# Designing a minibinder against a Caenorhabditis briggsae T20D4.11-like domain-containing protein

Target sequence: MRKINTTCTDFLKCATKFKCGRTRKDVEEINKAVTLCDFHAFHLSPGWLDCVEKLDTTCVREWDPFPDLEGTEEENTVKQKEACRNFFGKDNCMEKEMLDMCSLDLWEDIRKHYLATNKVIKACDFD

Starting binder: RRRFRFREPLLKMIMRMMKELKDLFRSPRFKSILKSHGFSPFPFDDDDDDDDLEELRSLFERF

A model of the two together, with the target as the first chain:
Amino acid sequence: MRKINTTCTDFLKCATKFKCGRTRKDVEEINKAVTLCDFHAFHLSPGWLDCVEKLDTTCVREWDPFPDLEGTEEENTVKQKEACRNFFGKDNCMEKEMLDMCSLDLWEDIRKHYLATNKVIKACDFD
Amino acid sequence: RRRFRFREPLLKMIMRMMKELKDLFRSPRFKSILKSHGFSPFPFDDDDDDDDLEELRSLFERF
């Protein structure tokens, strides 16, 4: 993680400058890197680590919004469709548990990072 | 101490997103964009993935 943390830190300092005069495709790839760097940094943050320490339920154990897609295309499509139906856990349990055990601010951060990551990897269509 | 394997999907998901990010930084087009601004990201290999997994497990094992 040291190499990826250093790369992301340096990249994020300059990310807005990289976008100037670029094609839409290049801007999309830059935005994907920004989003994934932020996602990674968030999961190392004290707020996330303190919250997840309190969560030891079936909800968090089964929470898999971006599952491994190592099967056939047909199997992967089914797997991702089910993940999209339960993107924040069965019956939205991750929101309920994070609000109960952690905080509204942290839940909003989680929601923000996971929805942003979904958009750049194009996993779920929540239109 | 709770067994970390009960949070295995979360750990695997974080490792997958790190791989997506490493692949993006390795891509020729992205390297060209970064190089035009004097940025040269670290090369990554599969041994780094194992170290990253163990470091992430250490952070999550206190849970």
């Amino acid at each position: 993680m040291r190499k990826i943390n250093t790369t992301c830190t340096d990249f994020l300092k300059c990310a807005t400058k990289f976008k100037c005069g670029r094609t839409r495709k290049d801007v999309e790839e830059i935005n994907k890197a920004v989003t994934l760097c932020d996602f990674h940094a968030f999961h190392l943050s004290p707020g996330w680590l303190d919250c997840v320490e309190k969560l030891d339920t079936t909800c968090v154990r089964e929470w898999d919004p971006f599952p491994d897609l190592e099967g056939t295309e047909e199997e992967n499509t089914v797997k991702q469709k089910e993940a999209c139906r339960n993107f924040f856990g069965k019956d939205n349990c991750m929101e309920k548990e994070m609000l109960d055990m952690c905080s509204l601010d942290l839940w909003e951060d989680i929601r923000k990072h996971y929805l942003a990551t979904n958009k750049v990897i194009k996993a779920c269509d929540f239109d | 101490r709770r067994r970390f394997r009960f949070r295995e999907p979360l750990l695997k998901m974080i490792m997958r997103m790190m791989k997506e990010l490493k692949d993006l930084f390795r891509s020729p087009r992205f390297k060209s964009i970064l190089k035009s601004h004097g940025f040269s990201p670290f090369p990554f290999d599969d041994d780094d993935d194992d170290d990253d997994l163990e470091e992430l497990r250490s952070l999550f094992e206190r849970f």

All structures and binding effects described here are computer predictions, not laboratory measurements.

## Trial 1: F25V

F25, in the binder's first helix, rests against target I4, T7, F11 and C37. With valine there, predicted binding is about the same, so the starting design remains the baseline. V25 makes no lasting target contact. Either the ring is dispensable, or gains elsewhere, such as a salt bridge from binder R16 to target D64, offset its loss.

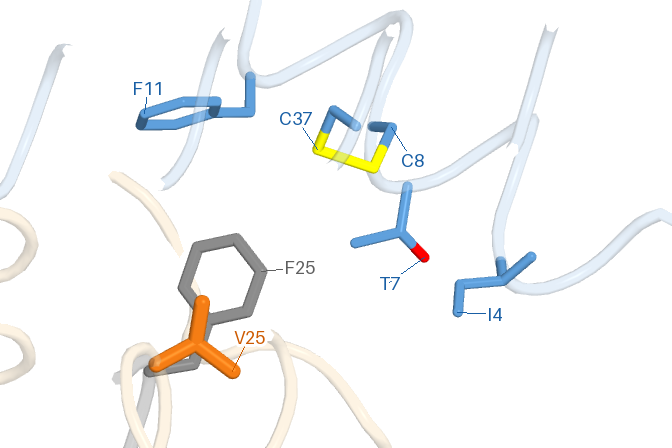
F25V beside target I4, T7, F11 and C37, with the old side chain gray, the new one orange and target residues blue. In every panel, a dashed line is a polar contact in that particular model; the discussion ignores those that don't recur across predictions.

## Trial 2: H37F

Binder H37, in the second helix, touches target F18 and hydrogen-bonds to the backbone of K17. Phenylalanine leaves predicted binding essentially unchanged and is not kept. It cannot form that bond but lies against both target residues, so ring packing may be enough here.

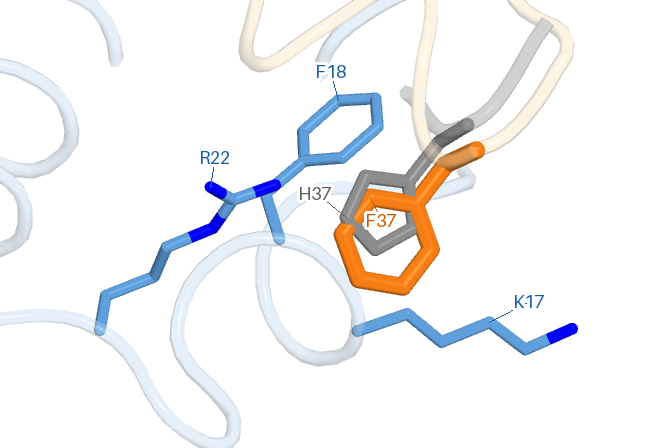
H37F with target K17, F18 and R22.

## Trial 3: P9R

P9 sits in the binder's first helix, against target D64. Arginine makes predicted binding stronger, and this design becomes the baseline. R9 still touches D64 and adds hydrogen bonds to the target backbone at V60, R61 and W63. A long hydrogen-bond donor plausibly suits these backbone carbonyls, and removing proline may also steady the helix.

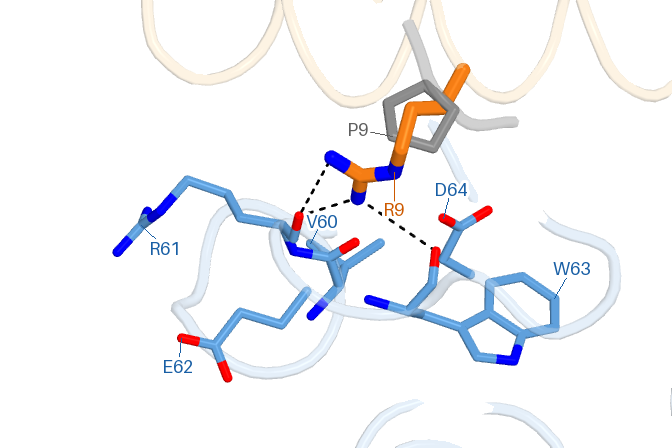
P9R with target V60, R61, W63 and D64.

## Trial 4: R1S + M18L

Binder R1 has no regular target contact, while M18, in the first helix, meets target M1, I4 and H40. Predicted binding is stronger with the pair, and both are carried forward. S1 also stays clear of the target, and L18 retains I4 and H40 but loses M1. Leucine may fill the spot with less flexibility, but neither change is tested alone and the contacts show no obvious gain.

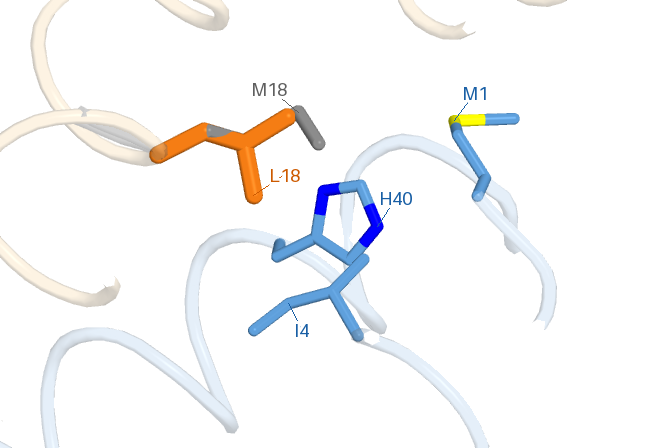
M18L with target M1, I4 and H40.

## Trial 5: M17P

From the first helix, binder M17 reaches a largely hydrophobic patch of target L36, F39, F66, T117 and I121. Predicted binding is weaker with proline, so methionine stays. P17 loses L36 and I121. It is probably too short to span the patch, and it also tends to distort a helix.

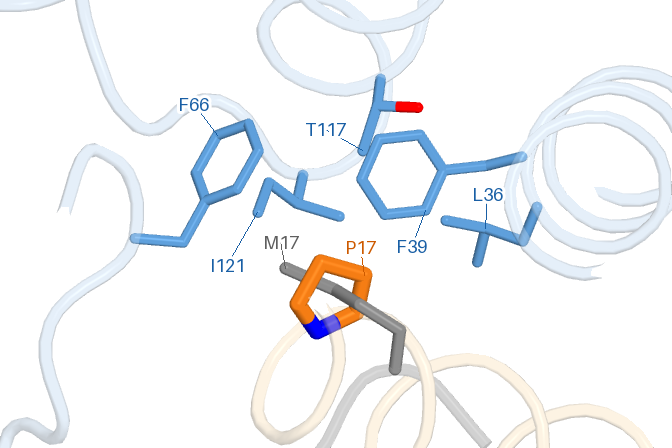
M17P with target L36, F39, F66, T117 and I121.

## Trial 6: R9K

In the current baseline, binder R9 hydrogen-bonds to the backbone of target R61 and touches D64. Swapping in lysine makes little difference to predicted binding, and arginine is retained. K9 keeps the bond to R61 without the D64 contact, which suggests that either long, positive donor can serve here.

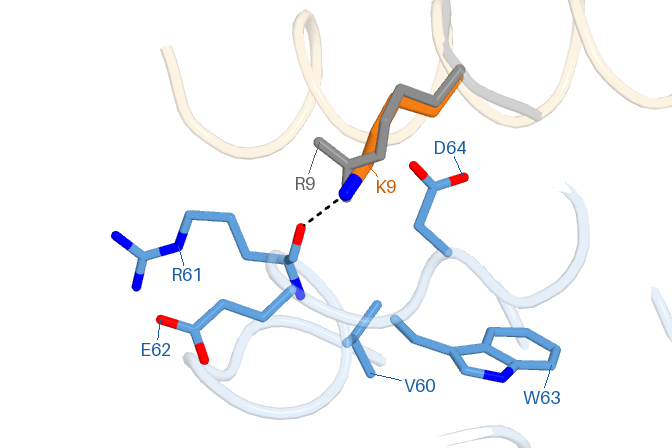
R9K with target R61, W63 and D64.

## Trial 7: F25Y

This change adds a hydroxyl to the binder ring that lies against target I4, T7, F11 and C37. The result is weaker predicted binding, and the baseline stands. Y25 touches only T7, and binder L21 loses target I4. Since valine gave up the ring's contacts at no clear cost, the likelier problem is that a longer, polar-tipped side chain fits badly and disturbs its neighbors.

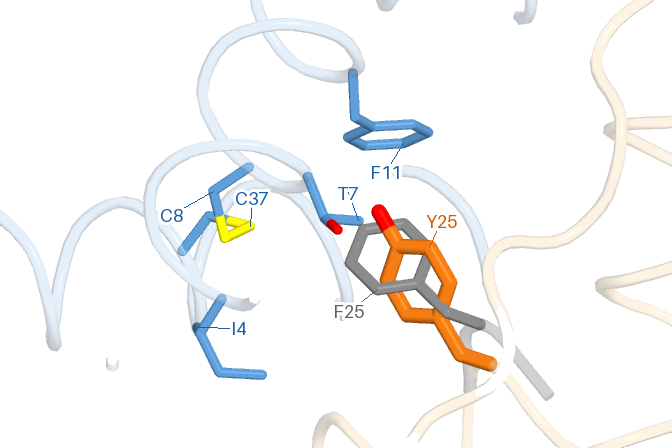
F25Y with target I4, T7, F11 and C37.

## Trial 8: F25Y + F63W

Tyrosine again replaces binder F25, next to target I4, T7, F11 and C37, while tryptophan replaces the terminal F63, which meets target L49, V52 and E53. Predicted binding is much weaker, and neither change is kept. Y25 again touches only T7, and the tryptophan loses V52. The drop exceeds that of F25Y alone, so the larger terminal ring probably adds a cost, at least in this combination.

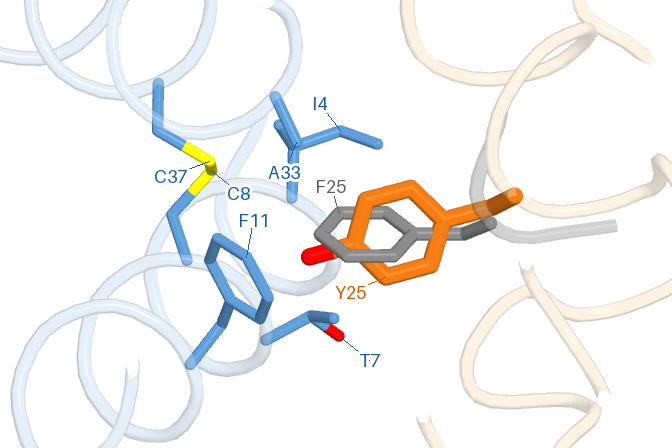
F25Y with target I4, T7, F11, A33 and C37.

## Trial 9: F30I

Binder F30, in the second helix, covers target F11, E29, I30 and A33. Predicted binding holds roughly level with isoleucine, and the baseline is unchanged. The smaller side chain reaches only target E29 and I30, while binder R29 gains contact with target K25 and E29. An aromatic ring seems optional, perhaps because the neighbor compensates.

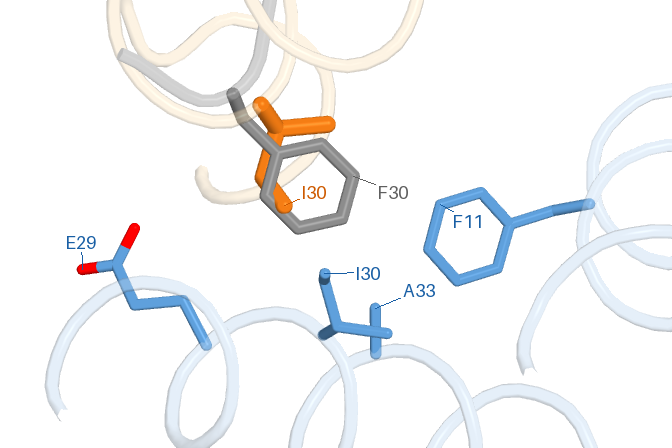
F30I with target F11, E29, I30 and A33.

## Trial 10: F39L

Binder F39 lies in the loop after the second helix, against target D10, C14 and F18. Leucine gives about the same predicted binding and is not adopted. It keeps only F18, so a moderate hydrophobic contact there may be all this position needs.

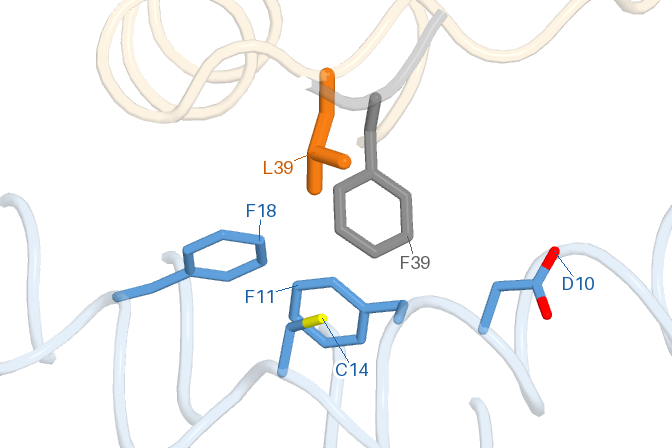
F39L with target D10, F11, C14 and F18.

## Trial 11: K22Q

K22, in the binder's first helix, only grazes target I4. With glutamine, predicted binding is much weaker, so lysine stays. Q22 grazes I4 too, and the local contacts do not explain the drop. Farther away, binder R3 loses hydrogen bonds to the target backbone, but that also happens in trials with little effect. The positive charge might instead support the binder's own fold.

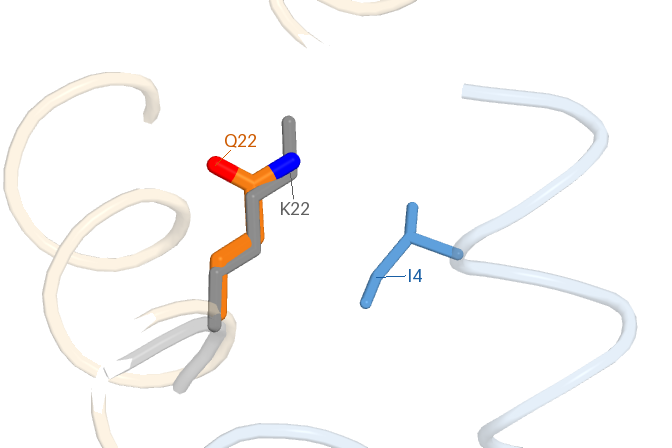
K22Q beside target I4.

## Trial 12: E20F

Binder E20, in the first helix, forms a salt bridge with target K32. Phenylalanine weakens predicted binding and is dropped. F20 does find target L36 and I121, but the charge pair is gone. The added hydrophobic contact apparently fails to make up for it, or the ring's bulk shifts the helix.

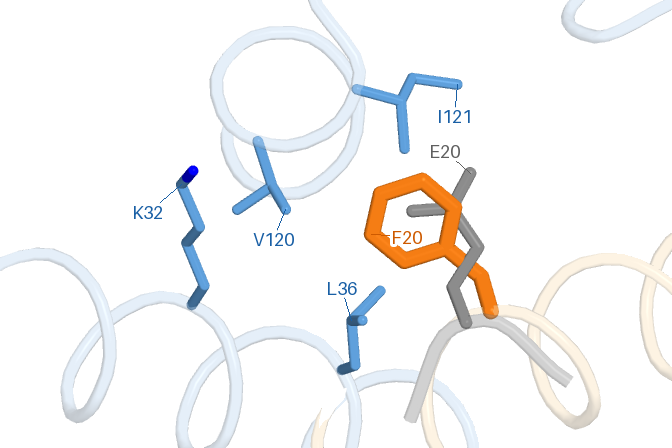
E20F with target K32, L36, V120 and I121.

## Trial 13: R3K + D51E

Near the binder's N-terminus, R3 hydrogen-bonds to the backbone of target V52, E53 and L55, whereas D51, in the third helix, has no consistent target contact. Together the changes give stronger predicted binding and set a new baseline.

Binder K3 keeps those bonds and adds contact with target D56, while E51 remains off the interface. Elsewhere, binder F6 gains contact with target W63, and binder R9 forms a salt bridge with target D64. Lysine may fit the backbone site better, and glutamate generally favors helices more than aspartate does, but their contributions cannot be separated.

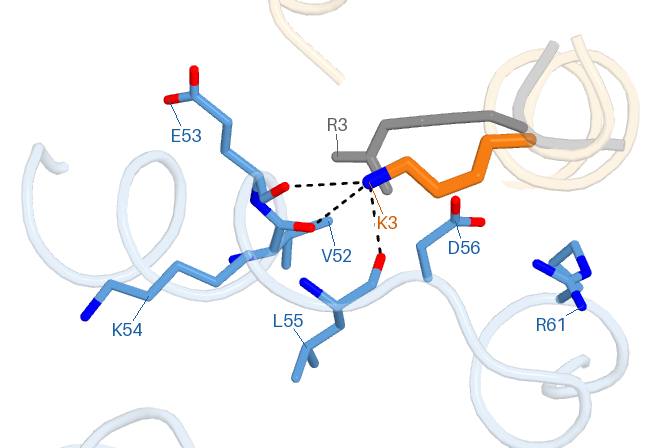
R3K with target V52, E53, L55 and D56.

## Trial 14: R9K + R62F

Binder R9 now pairs with target D64 and bonds to the backbone of R61 and W63. Near the binder's C-terminus, R62 touches target L49 and forms salt bridges with D50 and E53. Predicted binding comes out weaker, and both arginines stay.

K9 loses the salt bridge and the bond to W63, and F62 only brushes E53. R9K was neutral earlier, which points toward the lost charge at position 62. However, R9 does more in this baseline, so both changes may contribute.

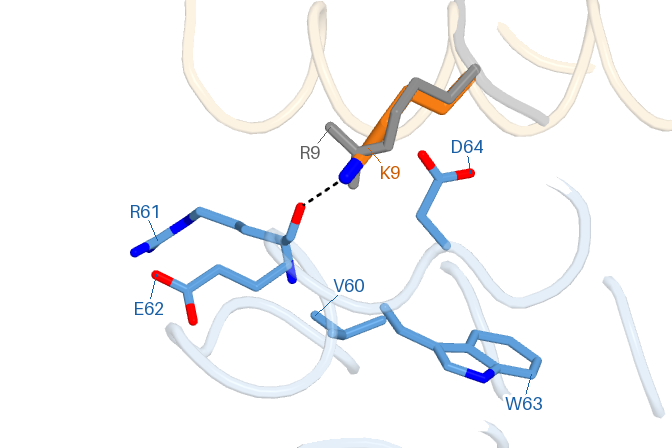
R9K with target R61, W63 and D64.

## Trial 15: F25Y + L34D

Binder F25 contacts target I4, T7, F11 and C37, and L34, in the second helix, leans on target F11 and F18. This pair makes predicted binding much weaker and is discarded. Neither new side chain holds a target contact. Tyrosine was already unfavorable alone, and a charged aspartate facing aromatic rings probably compounds the damage, though L34D is not tested separately.

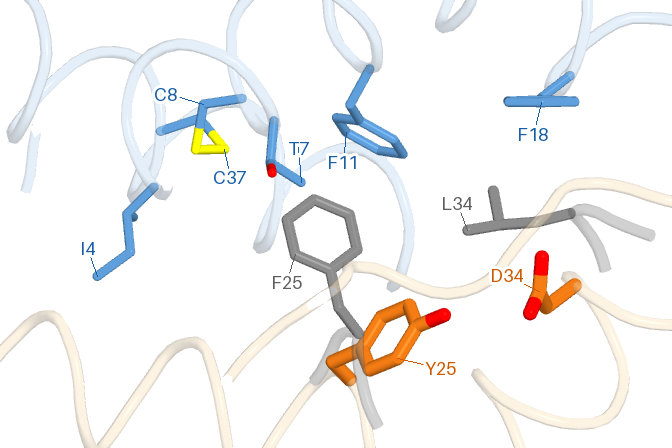
F25Y + L34D with target I4, T7, F11, F18 and C37.

## Trial 16: M17I

Isoleucine replaces the binder methionine that spans target L36, F39, F66, T117 and I121. Predicted binding is much weaker, leaving the baseline in place. Like proline, I17 misses L36 and I121. Being hydrophobic is evidently not enough, and the patch appears to need methionine's long, flexible, unbranched shape.

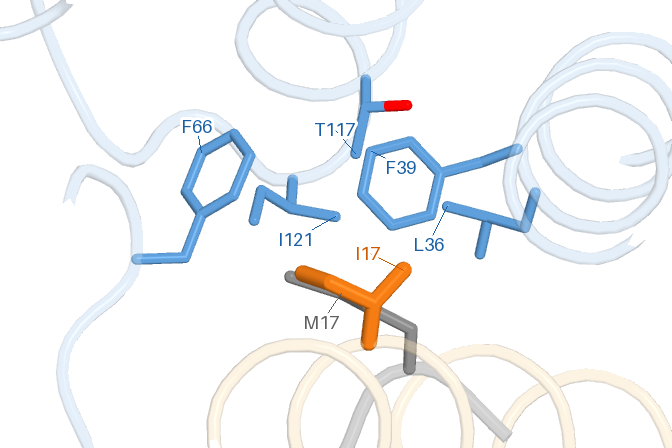
M17I with target L36, F39, F66, T117 and I121.

## Trial 17: E55D

Binder E55, in the third helix, lies against target M1 and hydrogen-bonds to its backbone. Shortening it to aspartate strengthens predicted binding, and the change joins the baseline. D55 makes the same contacts, and the only addition is between binder R16 and target L69. A shorter side chain may hold the bond with less freedom to lose, but the contacts do not settle the reason.

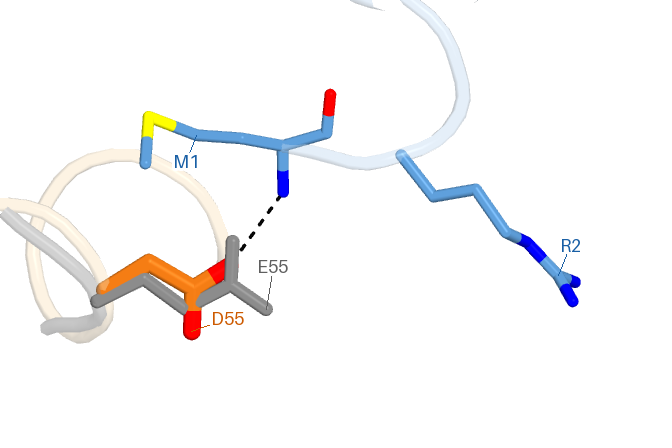
E55D with target M1 and R2.

## Trial 18: H37S

Binder H37 now rests against target K17 and F18 and bonds to the K17 backbone. With serine, predicted binding is weaker, so histidine remains. S37 touches only F18. Phenylalanine also lacked the hydrogen bond yet was tolerated, so the loss here more likely comes from removing the ring's bulk.

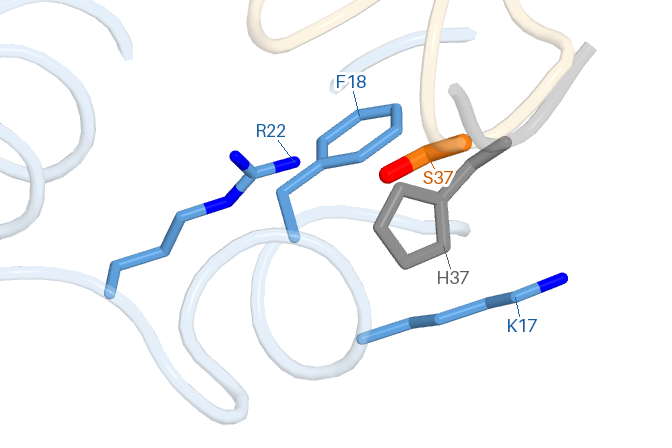
H37S with target K17, F18 and R22.

## Trial 19: M13L

In the first helix, binder M13 meets the aromatic rings of target F39, F66 and Y114. Predicted binding hardly moves with leucine, which is not kept. L13 holds F39 and F66 but loses Y114, and binder M17 loses target F66 and T117. Position 13 seems able to accept a shorter hydrophobic side chain.

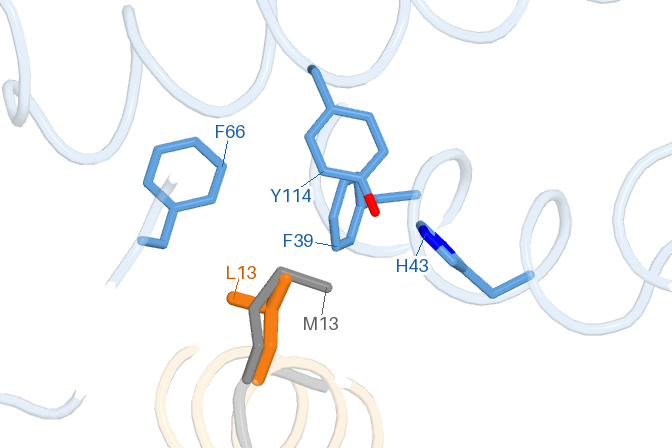
M13L with target F39, H43, F66 and Y114.

## The final design and what this target wants

The best design is the baseline from trial 17, carrying R1S + R3K + P9R + M18L + D51E + E55D. Its predicted binding is much stronger than that of the starting design, and its interface is modelled with confidence.

Final binder: SRKFRFRERLLKMIMRMLKELKDLFRSPRFKSILKSHGFSPFPFDDDDDDEDLEDLRSLFERF

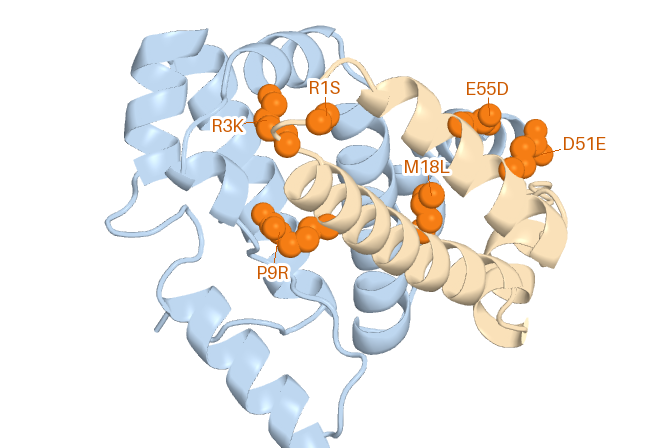
The final complex, with the target pale blue, the binder pale orange and side chains that differ from the start as orange spheres.

The predictions favor a hydrophobic face along the binder's first two helices. Position 17 does best as methionine, reaching across to target L36 and I121. Position 37 favors a ring against target K17 and F18, and position 34 probably needs to stay hydrophobic beside target F11 and F18. Binder positions 13, 25, 30 and 39 each tolerate a smaller hydrophobic residue, though none gains from it. Binder L21 and L24 also contact the target but are untested.

Around that face, the predictions favor well-placed polar groups. These are long, positive donors at binder positions 3 and 9 for the target backbone at V52 to L55 and R61 to W63, glutamate at 20 for target K32, and aspartate at 55 for target M1. Binder K22 is worth keeping although its role is unclear, as is probably R62, opposite target D50 and E53.

The predictions argue against proline or isoleucine at binder position 17, glutamine at 22, tyrosine at 25 and serine at 37, and against trading the salt bridge at 20 for an aromatic ring. Aspartate at 34, phenylalanine at 62 and tryptophan at 63 also look unfavorable, though each appears only alongside another change.